A binder for this site on a NUDIX hydrolase from Actinomycetes had two kinds of chemistry to satisfy. A strand offered polar side chains and backbone groups, while the neighbouring helices mixed greasy residues with charged ones. The problem for a nanobody was to cover the oily surface without leaving polar groups short of partners.

The structures and binding outcomes here are model predictions, and experiments might show something different.

Target sequence: MKTCDNTSVGIVITDHQGRYLMFDRATFPPGTAPAAGHIDDHGTAEDAGRAEVEEELGLTVTGLTHVTGGWRDNPCRRLPGARSTGHCHEWTVYRAIVTGDLTPSAHETKNVRWITPDALQELADRTVAYAQGRIADAEFEAAPGIERVWMQWLANIAAFNTSPDDLRRVDQLTR

Starting nanobody: EVQLVESGGGLVQAGGSLRLSCVASGISAESLNVAWYRQPPGNERDWVATIAILNTRYADSVKGRFTVSRDNAKNTLYLQMNSLEPEDTATYYCWDINRQIWGQGTLVTVSS

Folding the sequences together gives this model.
């Protein structure tokens, strides 16, 4: 099991119709998310982003635009890094245009799909409802919404709308 | 340190227009993802519009009347408000979504 390097790259893949290519994570933490991973020894954040899209989805990146990022406390399954918490990450988030045929990694992804803006809003609303205490733990585990850290990044790029208070509630989730 | 300062509010008659400014310091406006909120007197803050690097969104109540934009040379984000109605009376705020930082607000009063 690798040590956490306290970095993350995230890749928001879009099409000409304004849809987002996302999947249900087969690994911890659970939830619907875009492709993401640690930088590790891939070189730059851009290099890592291209590698993650290929590894998780089998696609080739033909364009990248930096769209958001920053430091976040978010869980990962690796051993704690040199920082004492081991679960903090400096994120670089890109929007990507891709080519090729999807060959998703069954190890890392489930239910890979193009999500419309309206469908993404519904998933965000589900995560907010859970953070508000309106969905029980077992019910949420059976059908999670958007992965917690991705609520912030997707809100930052206006992929859906939610209130500042609700974003803060989501950021405070421990699961 | 990142700071946001709103200006451009004032008194305007119904049907009129105003342009609000949100001047950023400590960060480039081209790197900002910002939402405009408004707080009517005695009420909670309501979302108005968002201008992000990737997307722009508007509340249904302002679509077609309000427009957001940015001027990177002036490090400023704008809210252009047209066809103003008395219901648009509020203090308007810009909010850095990622850093969760509010400006001080600027008051808009729309008289009938």
């Amino acid at each position: 099991m690798k040590t956490c390097d306290n970095t993350s790259v995230g890749i928001v893949i879009t099409d000409h119709q304004g849809r987002y290519l996302m999947f249900d994570r087969a690994t911890f933490p659970p939830g619907t998310a875009p492709a993401a991973g640690h930088i590790d020894d891939h070189g730059t954040a851009e290099d890592a982003g291209r590698a993650e899209v290929e590894e998780e989805l089998g696609l080739t990146v033909t364009g990248l635009t930096h769209v958001t990022g920053g430091w976040r406390d978010n869980p990962c399954r690796r051993l704690p890094g040199a920082r004492s918490t081991g679960h903090c990450h400096e994120w670089t988030v890109y929007r990507a245009i891709v080519t090729g045929d999807l060959t998703p990694s069954a190890h890392e992804t489930k239910n890979v799909r193009w999500i419309t803006p309206d469908a993404l809003q519904e998933l965000a609303d589900r995560t907010v409802a859970y953070a508000q205490g309106r969905i029980a733990d077992a019910e949420f585990e059976a059908a999670p919404g958007i992965e917690r850290v991705w609520m912030q990044w997707l809100a930052n790029i206006a992929a859906f709308n939610t209130s500042p208070d609700d974003l803060r509630r989501v950021d405070q989730l421990t699961r | 340190e990142v700071q946001l300062v709103e200006s451009g509010g004032g008194l305007v008659q119904a049907g009129g227009s105003l342009r609000l400014s949100c001047v950023a310091s400590g960060i480039s406006a081209e790197s900002l993802n910002v939402a405009w909120y408004r707080q009517p007197p005695g009420n909670e803050r309501d979302w108005v519009a968002t201008i992000a690097i990737l997307n722009t969104r508007y509340a249904d109540s302002v679509k077609g009347r309000f427009t957001v934009s940015r001027d990177n040379a002036k490090n400023t984000l704008y809210l252009q408000m047209n066809s103003l109605e008395p219901e648009d009376t509020a203090t308007y705020y810009c909010w850095d979504i990622n850093r969760q930082i509010w400006g001080q607000g600027t008051l808009v009063t729309v008289s009938s």

Residues are numbered sequentially along each chain, without an antibody numbering scheme. Each mutation was made on the best nanobody so far, called the working design.

Round 1 tried p.Arg57Lys in CDR2, where the arginine lay against the target's Ala158 and Phe160. The predicted binding outcome, compared with the working design, was a wash. Lysine stayed on Ala158 and hydrogen-bonded to its backbone but left Phe160, apparently an even trade between two long, positive side chains. Arginine was kept.

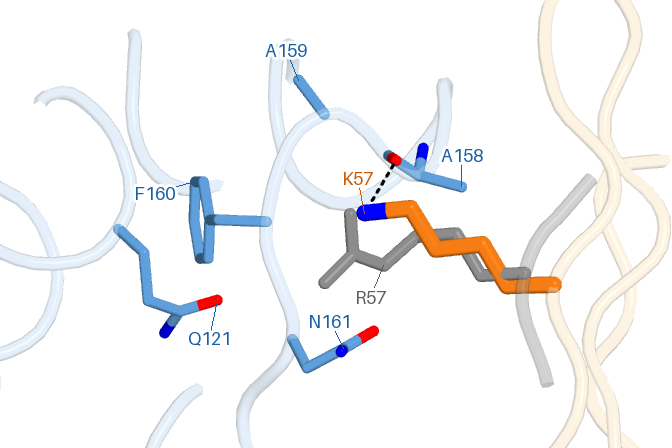
The p.Arg57Lys site near target Ala158 and Phe160, with the old side chain in gray, the new one in orange and target residues in blue. Each close-up shows one of several predicted models, with close polar atoms joined by dashes; the text goes by what most predictions agree on, which may be fewer bonds.

Round 2 made p.Asn98Lys in CDR3. The asparagine had hydrogen-bonded to the target's Gly69 backbone and to Asn156, which it also rested against. The variant was expected to bind less tightly than the working design. Lysine still bonded to Gly69 and touched Asn156, but the hydrogen bond to Asn156 was gone. A short amide, able both to donate and to accept, probably suited this spot better.

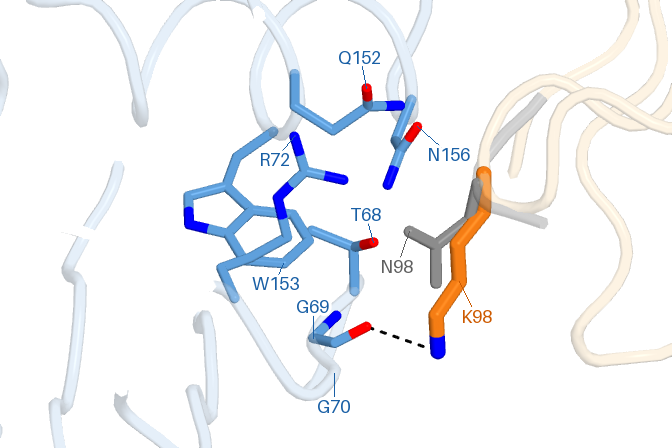
The p.Asn98Lys site with target Gly69, Arg72 and Asn156.

In round 3, p.Ala52Ile replaced a CDR2 alanine that sat against the target's Ile157. The mutation rendered the binder far less potent in the prediction. No reliable model of the complex emerged, so the cause is uncertain, but there may have been no room for a branched side chain.

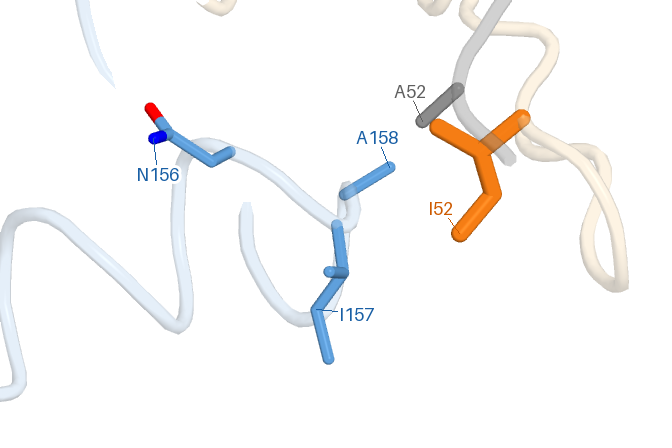
The p.Ala52Ile site beside target Asn156, Ile157 and Ala158.

Round 4 tested p.Leu54Ala, also in CDR2, where leucine leaned on the target's Arg95 and Ile157. Measured against the working design, the computed outcome was a loss. Alanine only grazed target Val67 and Arg95, and the binder's Asn55 exchanged a hydrogen bond to target Tyr20 for one to the Ala158 backbone. The methyl group seemingly gave up leucine's packing and offered nothing in its place.

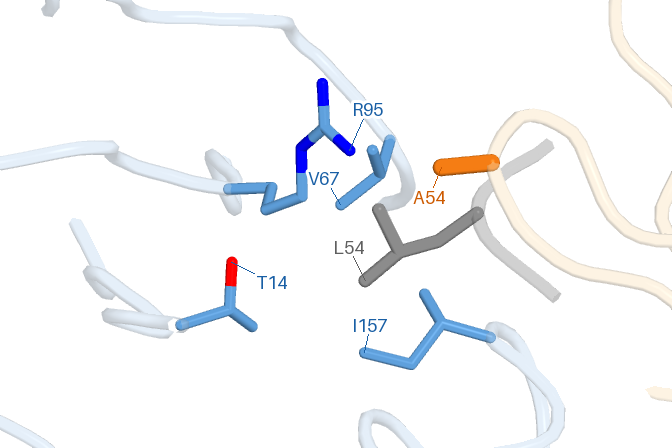
The p.Leu54Ala site with target Val67, Arg95 and Ile157.

Round 5 brought p.Ile97Phe to CDR3. Isoleucine had nestled against the target's Ala155 and Asn156, with its own backbone hydrogen-bonded to Gln152. This variant was predicted to hold the target less tightly. The ring touched target Asn156 and Leu167, but the Gln152 bond disappeared. Next door, the binder's Asn98 lost its Gly69 bond and its packing on Asn156, bonding to target Thr68 instead. The larger residue probably nudged the loop out of position.

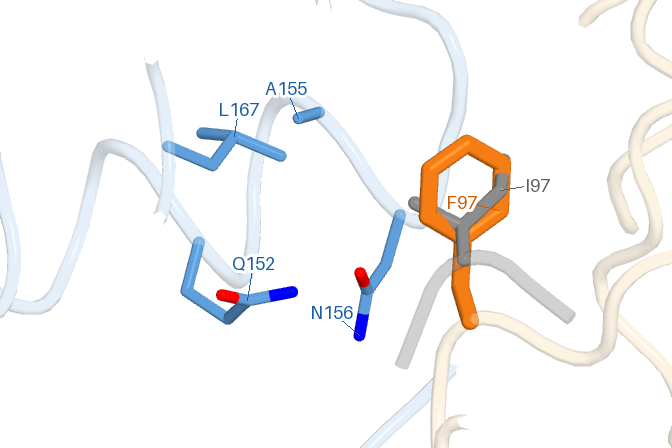
The p.Ile97Phe site with target Gln152, Ala155, Asn156 and Leu167.

Round 6 introduced p.Asn33Gln in CDR1, where asparagine touched the target's Asn156 and hydrogen-bonded to its backbone. The mutation made the binder more potent, as modelled. Glutamine kept touching Asn156 but now bonded to Thr68 on the target's strand. One extra methylene likely let the amide reach a better partner, and Gln33 entered the working design.

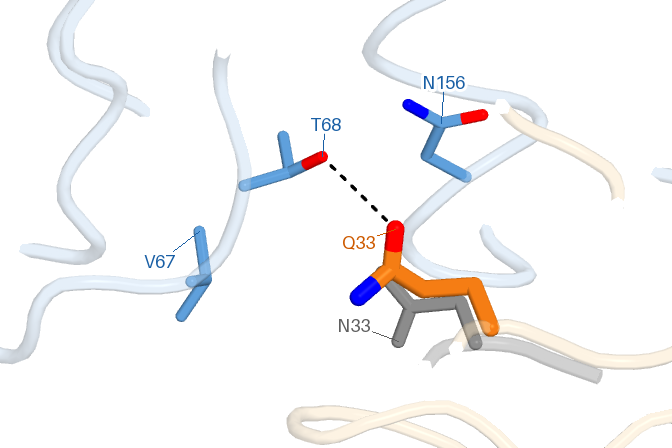
The p.Asn33Gln site with target Val67, Thr68 and Asn156.

Round 7 repeated p.Arg57Lys on this background, in which arginine touched only the target's Ala158. The predicted outcome was a draw with the working design. Lysine again bonded to the Ala158 backbone. Elsewhere, the binder's Gln100 picked up target Leu167 and Arg168, while its Trp47 and Thr50 slipped off target Asn161 and Ala158, respectively. These shifts may have cancelled out, and arginine stayed.

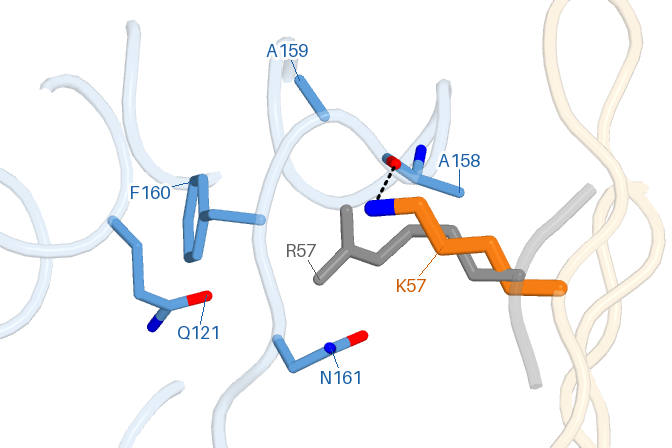
The p.Arg57Lys site in the Gln33 design, near target Ala158 and Asn161.

Round 8 applied p.Arg57Thr to that same arginine on the target's Ala158. The variant was expected to bind far less tightly, and it could not be placed on the target with confidence. Threonine lacks both the reach and the charge that arginine and lysine share, and either could have mattered.

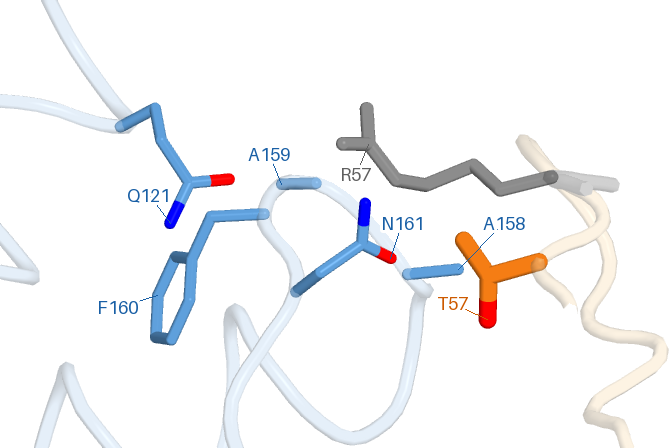
The p.Arg57Thr site near target Ala158, Phe160 and Asn161.

In round 9 came p.Gln100Phe, at a CDR3 glutamine that hydrogen-bonded to the target's Gln152. The mutation raised the binder's predicted potency. Phenylalanine lay against Leu167 and Arg168 on a target helix, where a leucine and the hydrocarbon stem of an arginine offer a good bed for a ring. That packing apparently outweighed losing both the Gln152 bond and a bond from the backbone of binder Asn98 to target Asn156. Phe100 was carried forward.

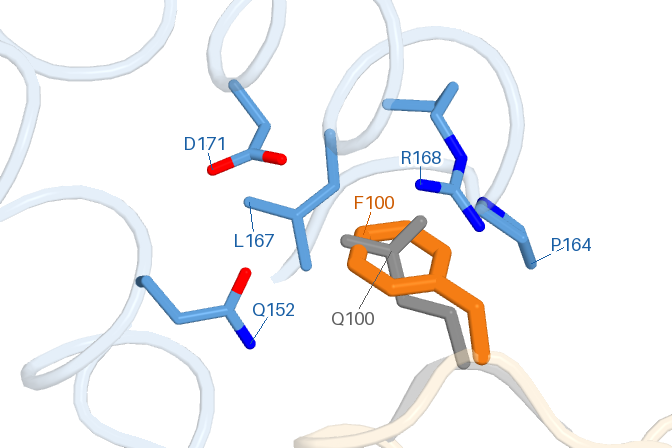
The p.Gln100Phe site with target Gln152, Leu167, Arg168 and Asp171.

Round 10 returned to p.Arg57Lys, with arginine now touching the target's Ala158 and Phe160. Relative to the working design, the computed outcome was a wash. Lysine touched Ala158 and bonded to its backbone, while the Phe160 contact and the bond from binder Asn55 to target Tyr20 fell away. The two basic residues looked interchangeable, and arginine remained.

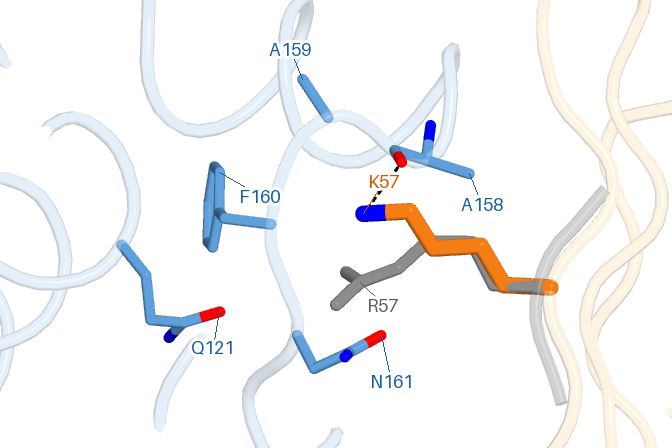
The p.Arg57Lys site in the Gln33/Phe100 design, near target Ala158 and Phe160.

Round 11 tried p.Arg57Leu, again replacing the arginine that met target Ala158 and Phe160. This variant was predicted to bind much more weakly. Leucine still touched Ala158 and also reached target Asn161, so the contacts hardly explain so large a drop. Together with threonine and lysine, it suggested a need for length, positive charge or both, although no salt bridge was seen.

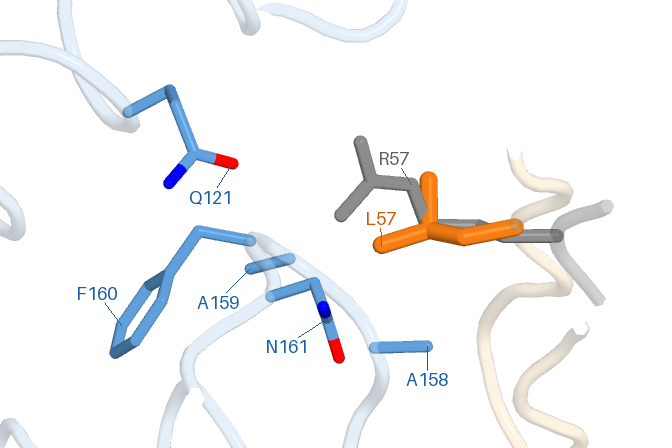
The p.Arg57Leu site with target Ala158, Phe160 and Asn161.

Round 12 made p.Leu54Asn, at the leucine resting on the target's Arg95 and Ile157. The mutation left the binder more potent in the prediction. Asparagine hydrogen-bonded to the backbone of target His66, and the interface shifted. The binder's Gln33 left target Asn156 to press against Thr68 and bond to the Gly69 backbone. Binder Trp47 moved from target Asn161 to Ala158, which binder Thr50 no longer touched. Unlike alanine, asparagine seemed to repay the lost packing with a polar grip on the strand. Asn54 joined the working design.

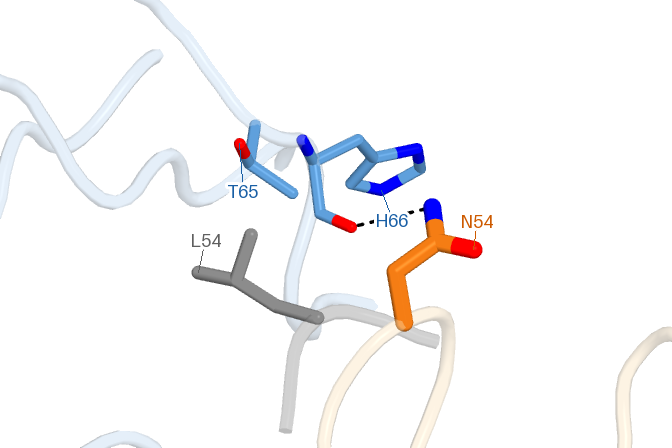
The p.Leu54Asn site with target Thr65 and His66, the old binder laid onto the new pose.

Round 13 tested p.Ile53Gly in CDR2. Isoleucine lay along the target's His66, Val67 and Thr68, making a backbone-to-backbone hydrogen bond with Val67. The predicted outcome against the working design was a heavy loss, with no dependable bound structure. Glycine can form the same backbone bond in principle, so lost packing or a floppier loop was the likelier cause.

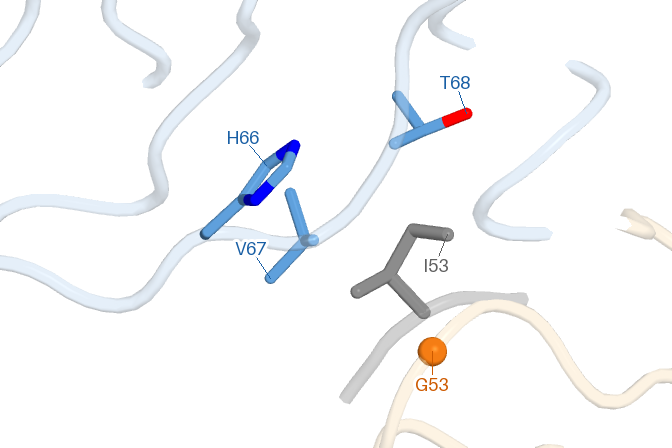
The p.Ile53Gly site with target His66, Val67 and Thr68, the variant laid onto the earlier design's pose.

Round 14 introduced p.Phe100Glu. The ring now covered the target's Leu167, Arg168 and Asp171, and the residue's backbone bonded to Arg168. The variant was expected to bind far less tightly, and its placement was uncertain. Although Arg168 might seem an inviting partner, glutamate removed the ring and may have been repelled by Asp171.

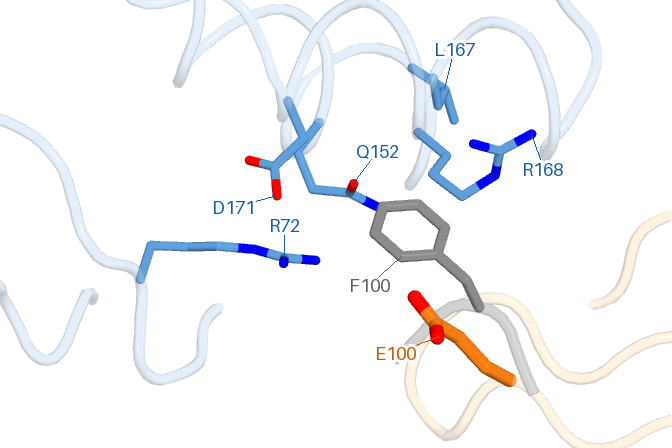
The p.Phe100Glu site with target Leu167, Arg168 and Asp171.

Round 15 made p.Phe100Asp, replacing the same ring on target Leu167, Arg168 and Asp171. The mutation rendered the binder far less potent by prediction, again without a trustworthy complex. The shorter acid presumably shared glutamate's difficulties, and phenylalanine stayed.

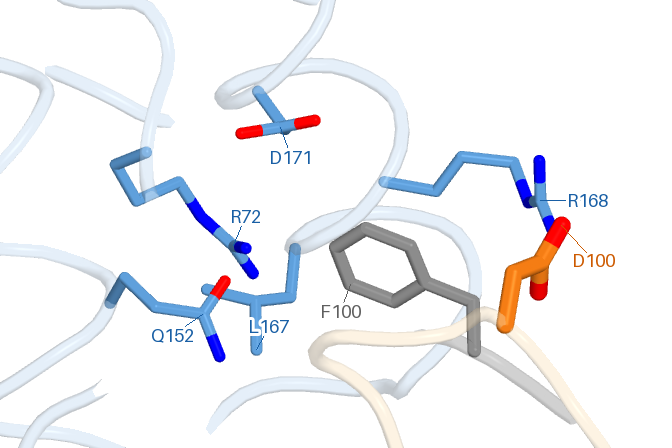
The p.Phe100Asp site with target Leu167, Arg168 and Asp171, the variant laid onto the earlier design's pose.

The best design overall carried p.Asn33Gln/p.Leu54Asn/p.Gln100Phe. It was predicted to bind far better than the starting nanobody, with a confidently modelled interface.

Final nanobody: EVQLVESGGGLVQAGGSLRLSCVASGISAESLQVAWYRQPPGNERDWVATIAINNTRYADSVKGRFTVSRDNAKNTLYLQMNSLEPEDTATYYCWDINRFIWGQGTLVTVSS

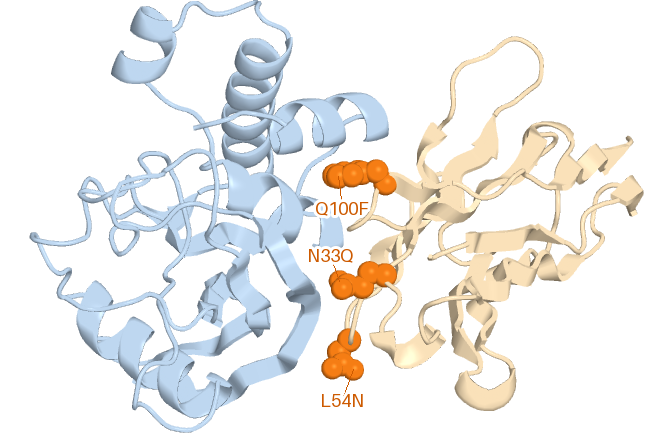
The whole final complex, with the target in pale blue, the binder in pale orange and the side chains that differ from the start as orange spheres.

For this target, the predictions favored amides along the strand and a ring on the helix. Binder Gln33, Asn54 and Asn98 supplied hydrogen bonds to the target's stretch from His66 to Gly69, with Ile53 lying alongside and Asn98 also bonding to target Asn156. Binder Phe100 covered target Leu167 and Arg168, while Ile97 suited the space by target Gln152 and Asn156. The binder's Tyr37, Trp95 and Trp102 surrounded target Pro164, though none was varied. Binder position 52 did better with small alanine, and position 57 with a long, basic side chain. The predictions argued against extra bulk at binder positions 52 and 97, glycine at 53, alanine at 54, threonine or leucine at 57, lysine at 98 and acids at 100.